A leucine on a helix of Cyclin-U4-1 from Arabidopsis thaliana lay at the centre of the target site, with hydrophobic neighbours on one side and polar and charged ones on the other. The binder was a nanobody, numbered here sequentially rather than by an antibody scheme. All structures and effects on binding were computed, and none was measured in a laboratory.

Target sequence: MAELENPSVMSKLIAFLSSLLERVAESNDLTRRVATQSQRVSVFHGLSRPTITIQSYLERIFKYANCSPSCFVVAYVYLDRFTHRQPSLPINSFNVHRLLITSVMVAAKFLDDLYYNNAYYAKVGGISTKEMNFLELDFLFGLGFELNVTPNTFNAYFSYLQKEMTLLQPLSLVVVPSSRSLITFNDDEASHQKQQQQQLAV

Starting nanobody: QLQLVESGGGLVQAGGSLRLSCTASGSAEFMGWFRQGPGKEREFVAVIYVGSGDTYYVDSVKGRFTISRDNAKNTLYLQMNSLKSEDTAVYYCAARGRGSGSMKMYWGKGTRVTVSS

Backbone model:
């Protein structure tokens, strides 16, 4: 808990969550093309893929949602619960942005003493208030209204995230895709600057 | 602590109408109706956000059910028209409390609606 007050820890957490969700979404995009009956379209599924990256979107939420840092760990717990309870609705590139803003909002409302109305979170997420309301309802129902996260559960997820953040650096140095991949670990910073341009979220 | 008291359930013929009522003891961010059919999970039916008055419906009831609220009586209604056998369920009134200490969902005991052919 006190470690989340360190800006360096939060910066790494946001980067890792973004990377994890990018890999999960890419994998599920491929499965969607092959097995359409295993992935249903939901209210989280936008009309098109958003042009804002997952990392830029999550950074925007972190900057503007004005919630406790622990809300991001809890939002991850909620996303994990949601996908286990809704196996036909895996996280993909069409739904991840809406799932992110919704999970952080629900976490903030449950955990924080001071939180905002749905119009505020809708503005942060780049969607309408009516859409934010419907996403909130569908997310809560998808979770079965199971919002409690025990200290043991929180610590287990946070420890997992901390371990994976440490391992990412060694994995980037050891495992390199075939020669066809021209992008290495050291080149990713330039793409992030290009992706920081303002764009509408879905 | 928010208390919810439902009424209006019963037996009705297919194509018929029924109105459910729910009286709440306190304030809520949103209130709604949920239902649980035989062998199914509890599902969303309709919700109203108390502040904005915005309403939301599951697709299967759009055009047939109307959610409304009487603010003076703190009473939630569900007008159910053109009932089908698929609407047979226990209907629950539910509300999301306000404030950090009361952000949990509160549920009524439910009222049974049976739609006969």
């Amino acid at each position: 808990m006190a470690e989340l007050e360190n800006p360096s820890v939060m910066s790494k957490l946001i980067a890792f969550l973004s990377s994890l969700l990018e890999r999960v979404a890419e994998s599920n995009d491929l499965t969607r093309r092959v097995a359409t009956q295993s992935q249903r379209v939901s209210v989280f599924h936008g009309l098109s893929r958003p042009t804002i990256t997952i990392q830029s979107y999550l950074e925007r939420i972190f900057k503007y949602a004005n919630c406790s840092p622990s809300c991001f760990v809890v939002a991850y717990v909620y996303l994990d619960r949601f996908t286990h309870r809704q196996p036909s609705l895996p996280i993909n590139s069409f739904n991840v942005h809406r799932l992110l803003i919704t999970s952080v909002m629900v976490a903030a409302k449950f955990l924080d003493d001071l939180y905002y109305n749905n119009a505020y979170y809708a503005k942060v997420g780049g969607i309408s208030t009516k859409e934010m309301n419907f996403l909130e309802l569908d997310f809560l129902f998808g979770l079965g209204f199971e919002l409690n996260v025990t200290p043991n559960t929180f610590n287990a997820y946070f420890s997992y995230l901390q371990k994976e953040m440490t391992l990412l650096q060694p994995l980037s140095l050891v495992v390199v895709p075939s020669s066809r991949s021209l992008i290495t670990f050291n080149d990713d910073e330039a793409s992030h600057q290009k992706q920081q341009q303002q764009q509408l979220a879905v | 602590q928010l208390q919810l008291v439902e009424s209006g359930g019963g037996l009705v013929q297919a194509g018929g109408s029924l109105r459910l009522s729910c009286t709440a003891s306190g304030s809520a961010e949103f209130m709604g109706w949920f239902r649980q059919g035989p062998g199914k999970e509890r599902e969303f039916v309709a919700v109203i956000y108390v502040g904005s008055g915005d309403t939301y419906y599951v697709d299967s009831v759009k055009g047939r059910f109307t959610i409304s609220r009487d603010n003076a009586k703190n009473t939630l209604y569900l007008q159910m028209n053109s009932l089908k056998s698929e609407d047979t369920a226990v209907y629950y009134c539910a509300a999301r409390g306000r404030g950090s200490g009361s952000m949990k969902m509160y549920w009524g005991k439910g009222t049974r609606v049976t739609v006969s052919s």

That leucine, target L137, initially touched binder F30, V47, Y49 and Y56. Binder F34 reached target F141 and F145, while binder E29 and R96 formed salt bridges with target K109 and E136, respectively.

Trial 1 combined F30→N, Y49→L and M105→Y and scored below the starting design. Binder F30 had covered target L137 and L140, a surface that probably suited asparagine poorly, although the mutant could not be placed reliably.

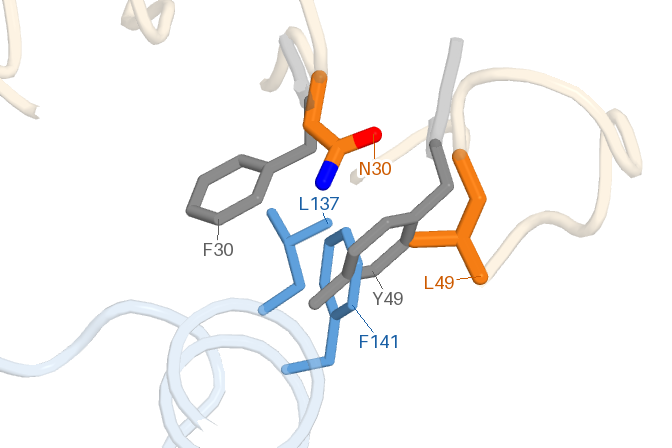
Y49→L and F30→N near target L137 and F141, with the old binder overlaid on the new pose, old side chains gray, new ones orange and target residues blue. Each close-up shows one of several predicted models, with close polar atoms joined by dashes; some don't hold up in repeat predictions, and the text doesn't count them.

Trial 2, with F30→T, Y49→R and R96→K, was predicted to be harmful. It removed two rings that had rested on target L137. Lysine kept the charge that had paired with target E136, but the pose was too uncertain to show whether that pairing survived.

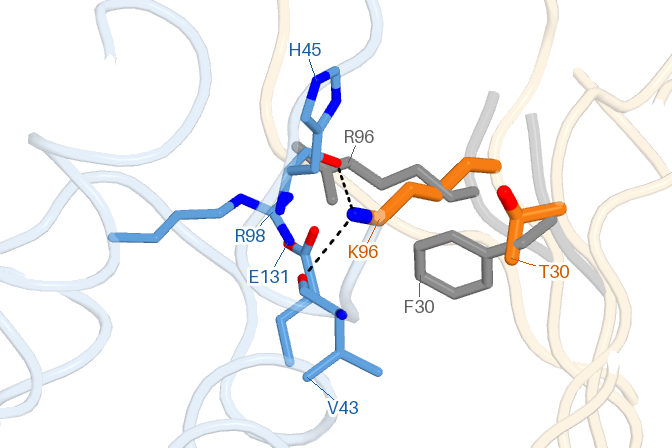
R96→K and F30→T, shown with target V43, H45, R98 and E131.

In trial 3, Y49→R, R96→P and M103→F scored below the starting design. No dependable pose emerged. Proline could not replace the salt bridge to target E136 and may also have constrained the binder's loop.

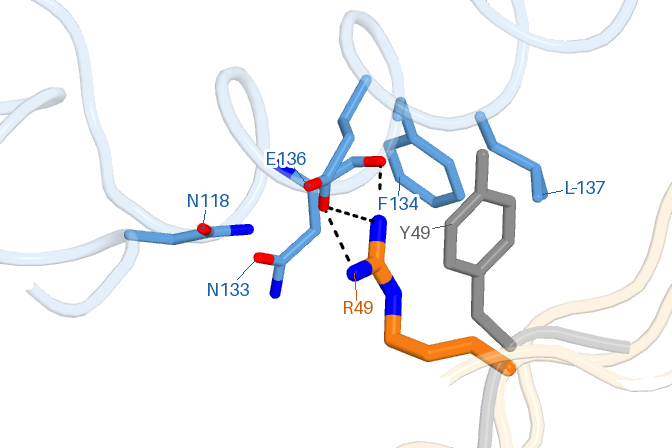
Y49→R with target N133, E136 and L137.

Trial 4 paired R98→K with M103→L, which were predicted to be harmless but brought no gain and were not kept. Binder R98 had grazed target Y115, and binder M103 had lain against target K109 and Y115. Both mutations were chemically conservative, though their contacts remained unresolved.

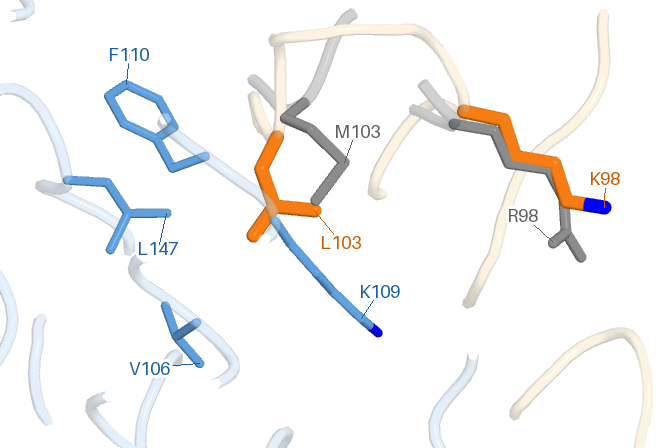
M103→L and R98→K with target K109, F110 and L147.

D54→E and M103→F, in trial 5, were predicted to be harmful. Binder D54 had only brushed target K130 and N133. Both side chains grew, but without a trustworthy pose neither could be blamed.

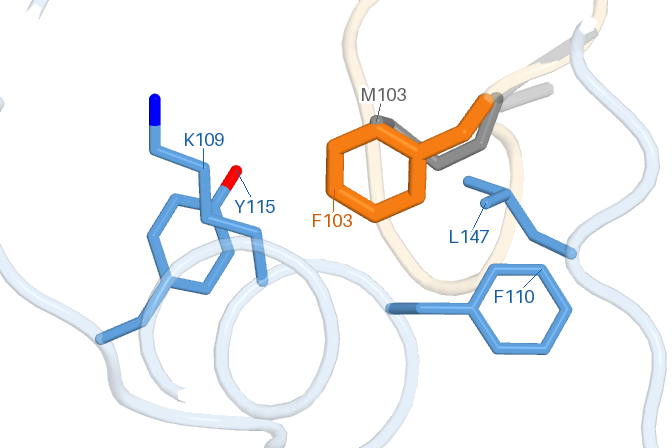
M103→F with target K109, F110 and Y115.

Trial 6 introduced Y49→F and R96→F, scored far above the starting design and became the working design. Binder F49 stayed against target N133 and L137 but lost the hydrogen bonds to the target's N133 backbone and E136. Position 96 traded its salt bridge for packing on target L140. Elsewhere, binder E29 gained a hydrogen bond to target N118, as did binder R98 to the target D113 backbone. Hydrophobic burial plausibly outweighed the lost polar contacts, though neither mutation was tested alone.

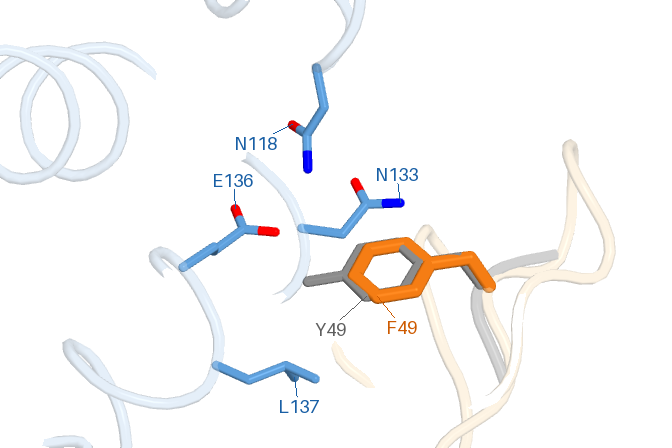
Y49→F with target N133, E136 and L137.

Trial 7, comprising F49→Y, Y56→H and M105→V, scored far below the working design. Binder Y49 recovered its hydrogen bonds but left target L137. Binder H56 retained only target F134, while V105 still met target F145. Thinner aromatic cover of the helix may have contributed.

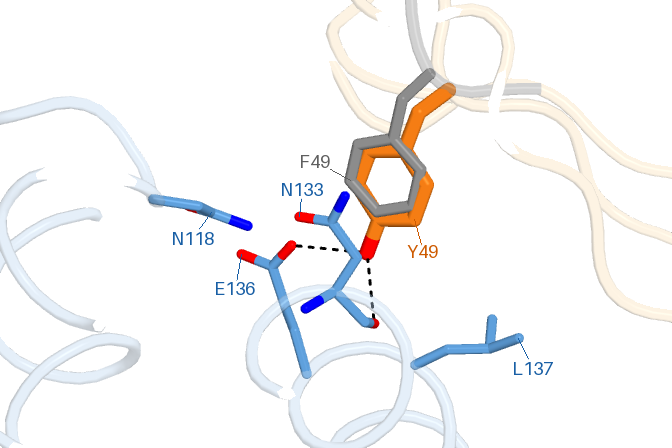
F49→Y with target N118, N133, E136 and L137.

F49→Q and D54→S were predicted to be very harmful in trial 8. Glutamine hydrogen-bonded to target E136 but gave up the ring's packing, and serine lost contact with target K130. The nanobody shifted and its V47 left target L137, suggesting that a polar bond was poor compensation.

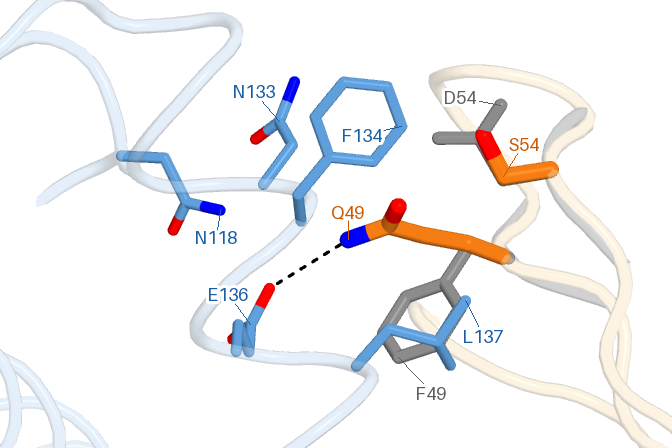
F49→Q and D54→S with target F134, E136 and L137.

Trial 9 made S27→E and F96→V and scored far below the working design. Binder S27 had no lasting target contact, whereas F96 had rested on target L140. Valine may have been too short to reach, but the mutant's placement was uncertain.

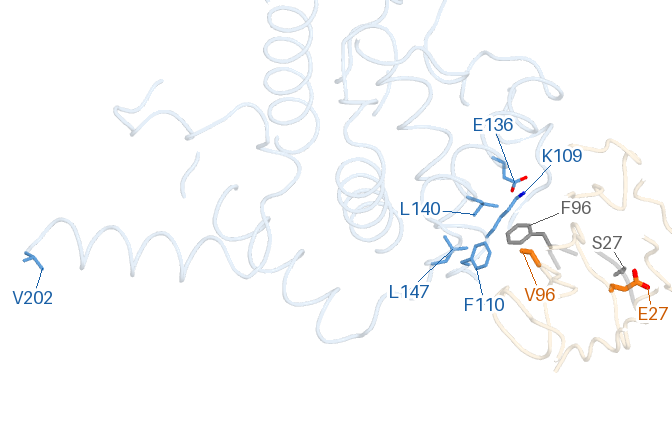
F96→V and S27→E with target E136, L140 and L147.

In trial 10, F49→L and D54→E were predicted to be strongly harmful. Leucine kept the hydrophobicity but not the flat ring that had met target N133 and L137, and glutamate lengthened the side chain beside target K130. No reliable model distinguished these explanations.

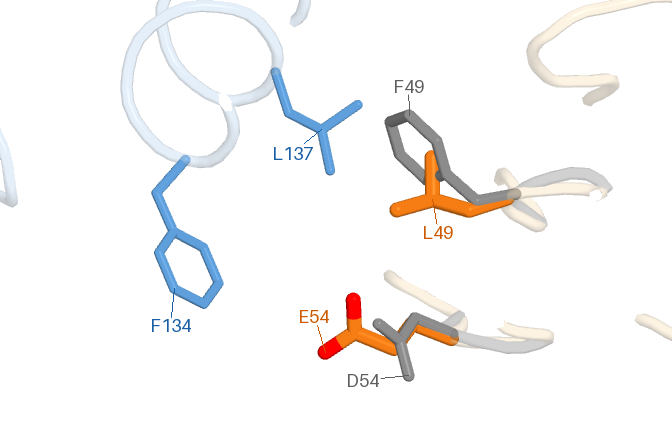
F49→L and D54→E with target F134 and L137.

With E29→Y and Y56→F, trial 11 scored far below the working design. Binder Y29 hydrogen-bonded to target K109, N118 and E136, but the salt bridge was gone. Binder F56 lost the bond to the target K130 backbone, and both it and F49 came off target L137. These losses apparently outweighed the new bonds.

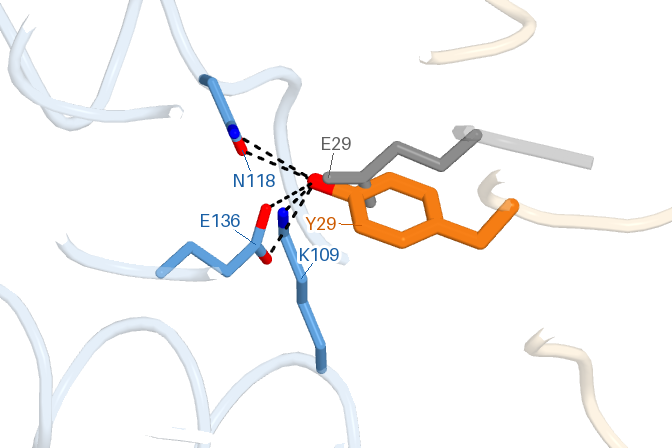
E29→Y with target K109, N118 and E136.

Trial 12 brought in S52→D and M103→L, a pair predicted to be helpful and carried forward. Aspartate turned a glancing contact with target N133 into a hydrogen bond, and binder D54 gained one there too. Leucine kept target K109 and exchanged target Y115 for F110. Either the polar anchoring or the new hydrophobic contact could have explained the gain.

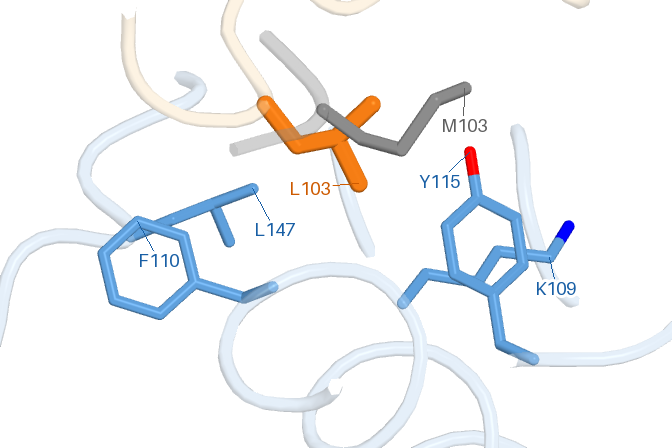
M103→L with target K109, F110 and Y115.

The reversions F49→Y and D52→S, in trial 13, were predicted to be probably harmful. Tyrosine regained its hydrogen bonds with its packing intact, while serine lost the bond to target N133. This hinted at a contribution from binder D52 without isolating it.

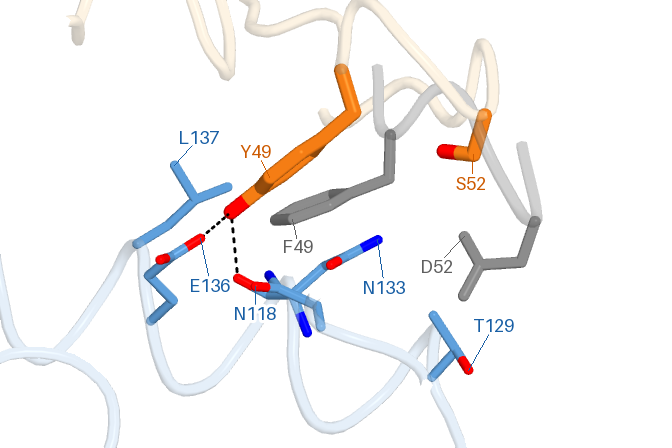
F49→Y and D52→S with target N133, E136 and L137.

Trial 14 combined R98→K, S100→R and K104→G, scored about level with the working design and was not retained. Binder K98 stayed against target Y115 but lacked arginine's bonds to the target backbone at K109 and D112. Binder positions 100 and 104 made no persistent contact before or after.

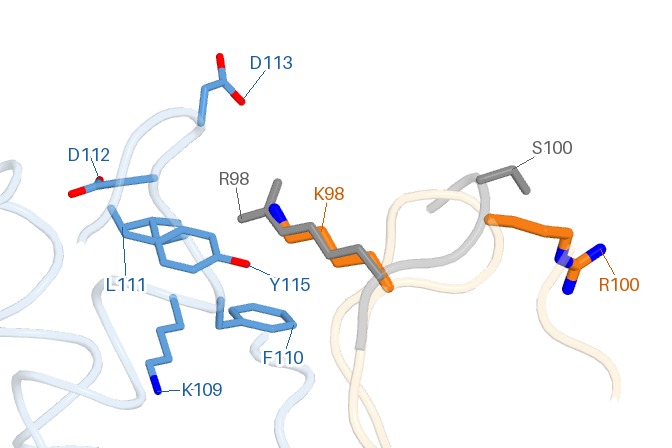
R98→K and S100→R with target K109, D112 and Y115.

In trial 15, G51→A, R98→K and G99→V scored above the working design and were adopted. Here binder K98 hydrogen-bonded to the target backbone at K109, F110 and D112 while still touching target Y115. An ammonium group suits clustered carbonyls, but the same mutation had appeared twice without a gain. Binder A51 and V99 had no stable target contacts, so any contribution was presumably indirect, perhaps through loop shape.

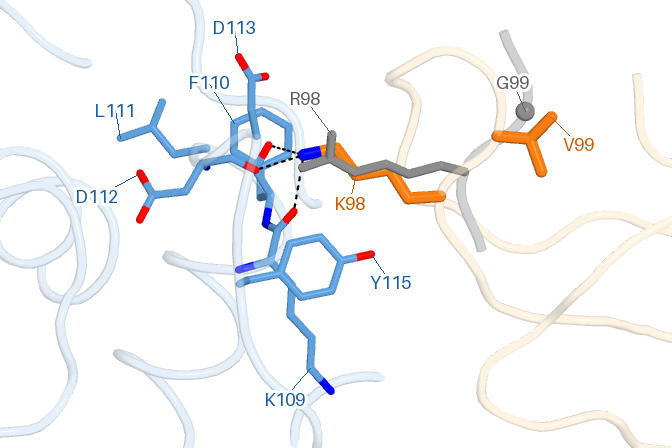
R98→K and G99→V with target K109, F110, D112 and Y115.

Trial 16, with E29→D, D52→Y and M105→Y, was predicted to be very harmful. It shortened the salt-bridge partner of target K109, replaced an aspartate bonded to target N133 and added bulk where methionine had met target F145. The pose was unresolved, leaving the cause open.

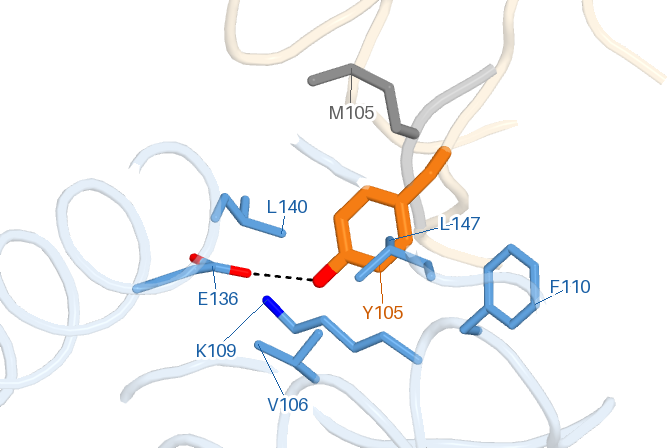
M105→Y with target F110, L140 and L147.

F49→Y and A51→D were predicted to be harmless in trial 17, and the working design stood unchanged. Tyrosine again added hydrogen bonds while keeping target L137, and aspartate only skimmed target N117. The hydroxyl thus seemed tolerable in this setting.

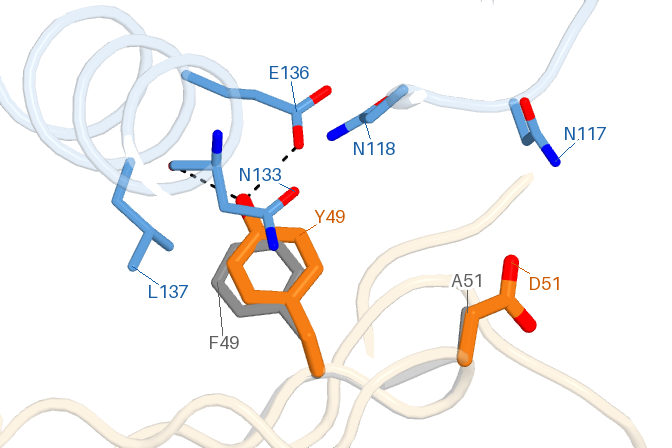
F49→Y and A51→D with target N117, N133, E136 and L137.

Trial 18 joined T55→V to F96→W and scored far below the working design. Binder F96 by then nestled among target L140, F145 and L147, while binder T55 had no regular partner. Tryptophan may have overfilled that space, though no credible pose confirmed it.

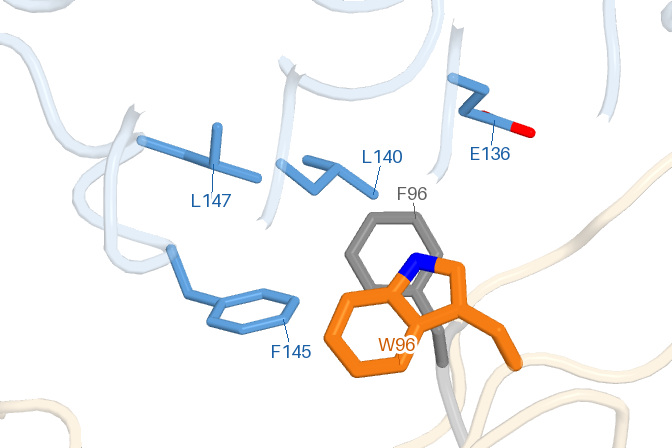
F96→W with target L140, F145 and L147.

In trial 19, F30→W and V47→Y were predicted to be strongly harmful. Both kept target L137, but tryptophan swapped target L140 for F145, and tyrosine extended to target F141. The contacts alone did not explain so large a drop, though crowding was possible.

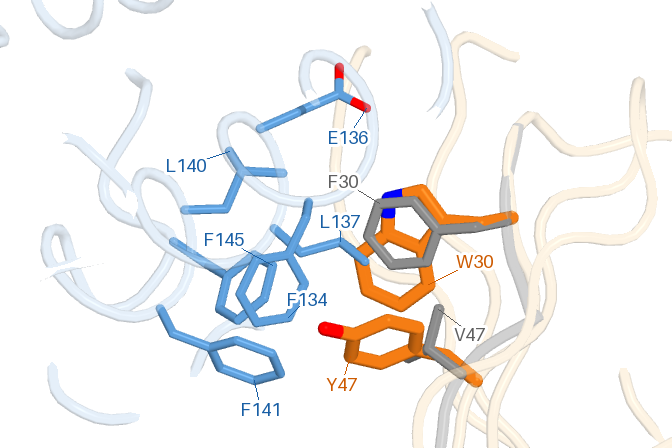
F30→W and V47→Y with target L137, L140, F141 and F145.

The best design came from trial 15 and scored far above the start. It carried Y49→F, G51→A, S52→D, R96→F, R98→K, G99→V and M103→L, and its interface was predicted with confidence.

Final nanobody: QLQLVESGGGLVQAGGSLRLSCTASGSAEFMGWFRQGPGKEREFVAVIFVADGDTYYVDSVKGRFTISRDNAKNTLYLQMNSLKSEDTAVYYCAAFGKVSGSLKMYWGKGTRVTVSS

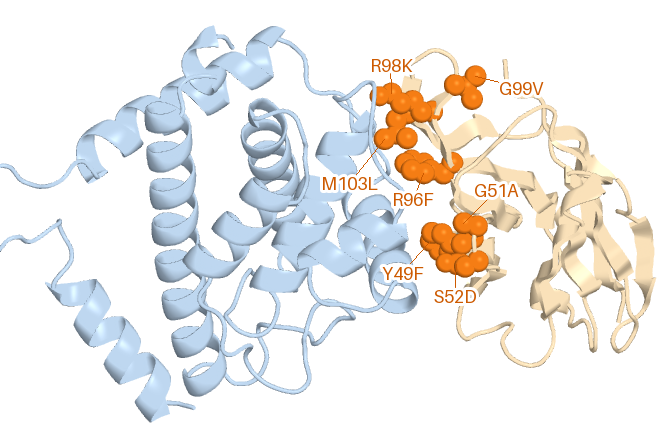
The final complex, with the target pale blue, the binder pale orange and side chains that differ from the start as orange spheres.

Overall, the predictions favored a closely fitted hydrophobic core. Binder F30, V47, F49 and Y56 surrounded target L137, binder F34 and F44 covered target F141, and binder F96, L103 and M105 together met target F110, L140, F145 and L147. Phenylalanine was the preferred side chain at binder position 96, and position 49 did best with phenylalanine or, in one setting, tyrosine.

At the rim, the favored design set binder E29 against target K109, binder D52 and D54 against target N133, and binder K98 against the target backbone at K109, F110 and D112. The predictions argued against small polar residues at binder position 30, non-aromatic ones at 49, valine or tryptophan at 96, extra bulk at 30 and 47, and replacing E29 or Y56. Because mutations always came in groups, each of these preferences remained an inference.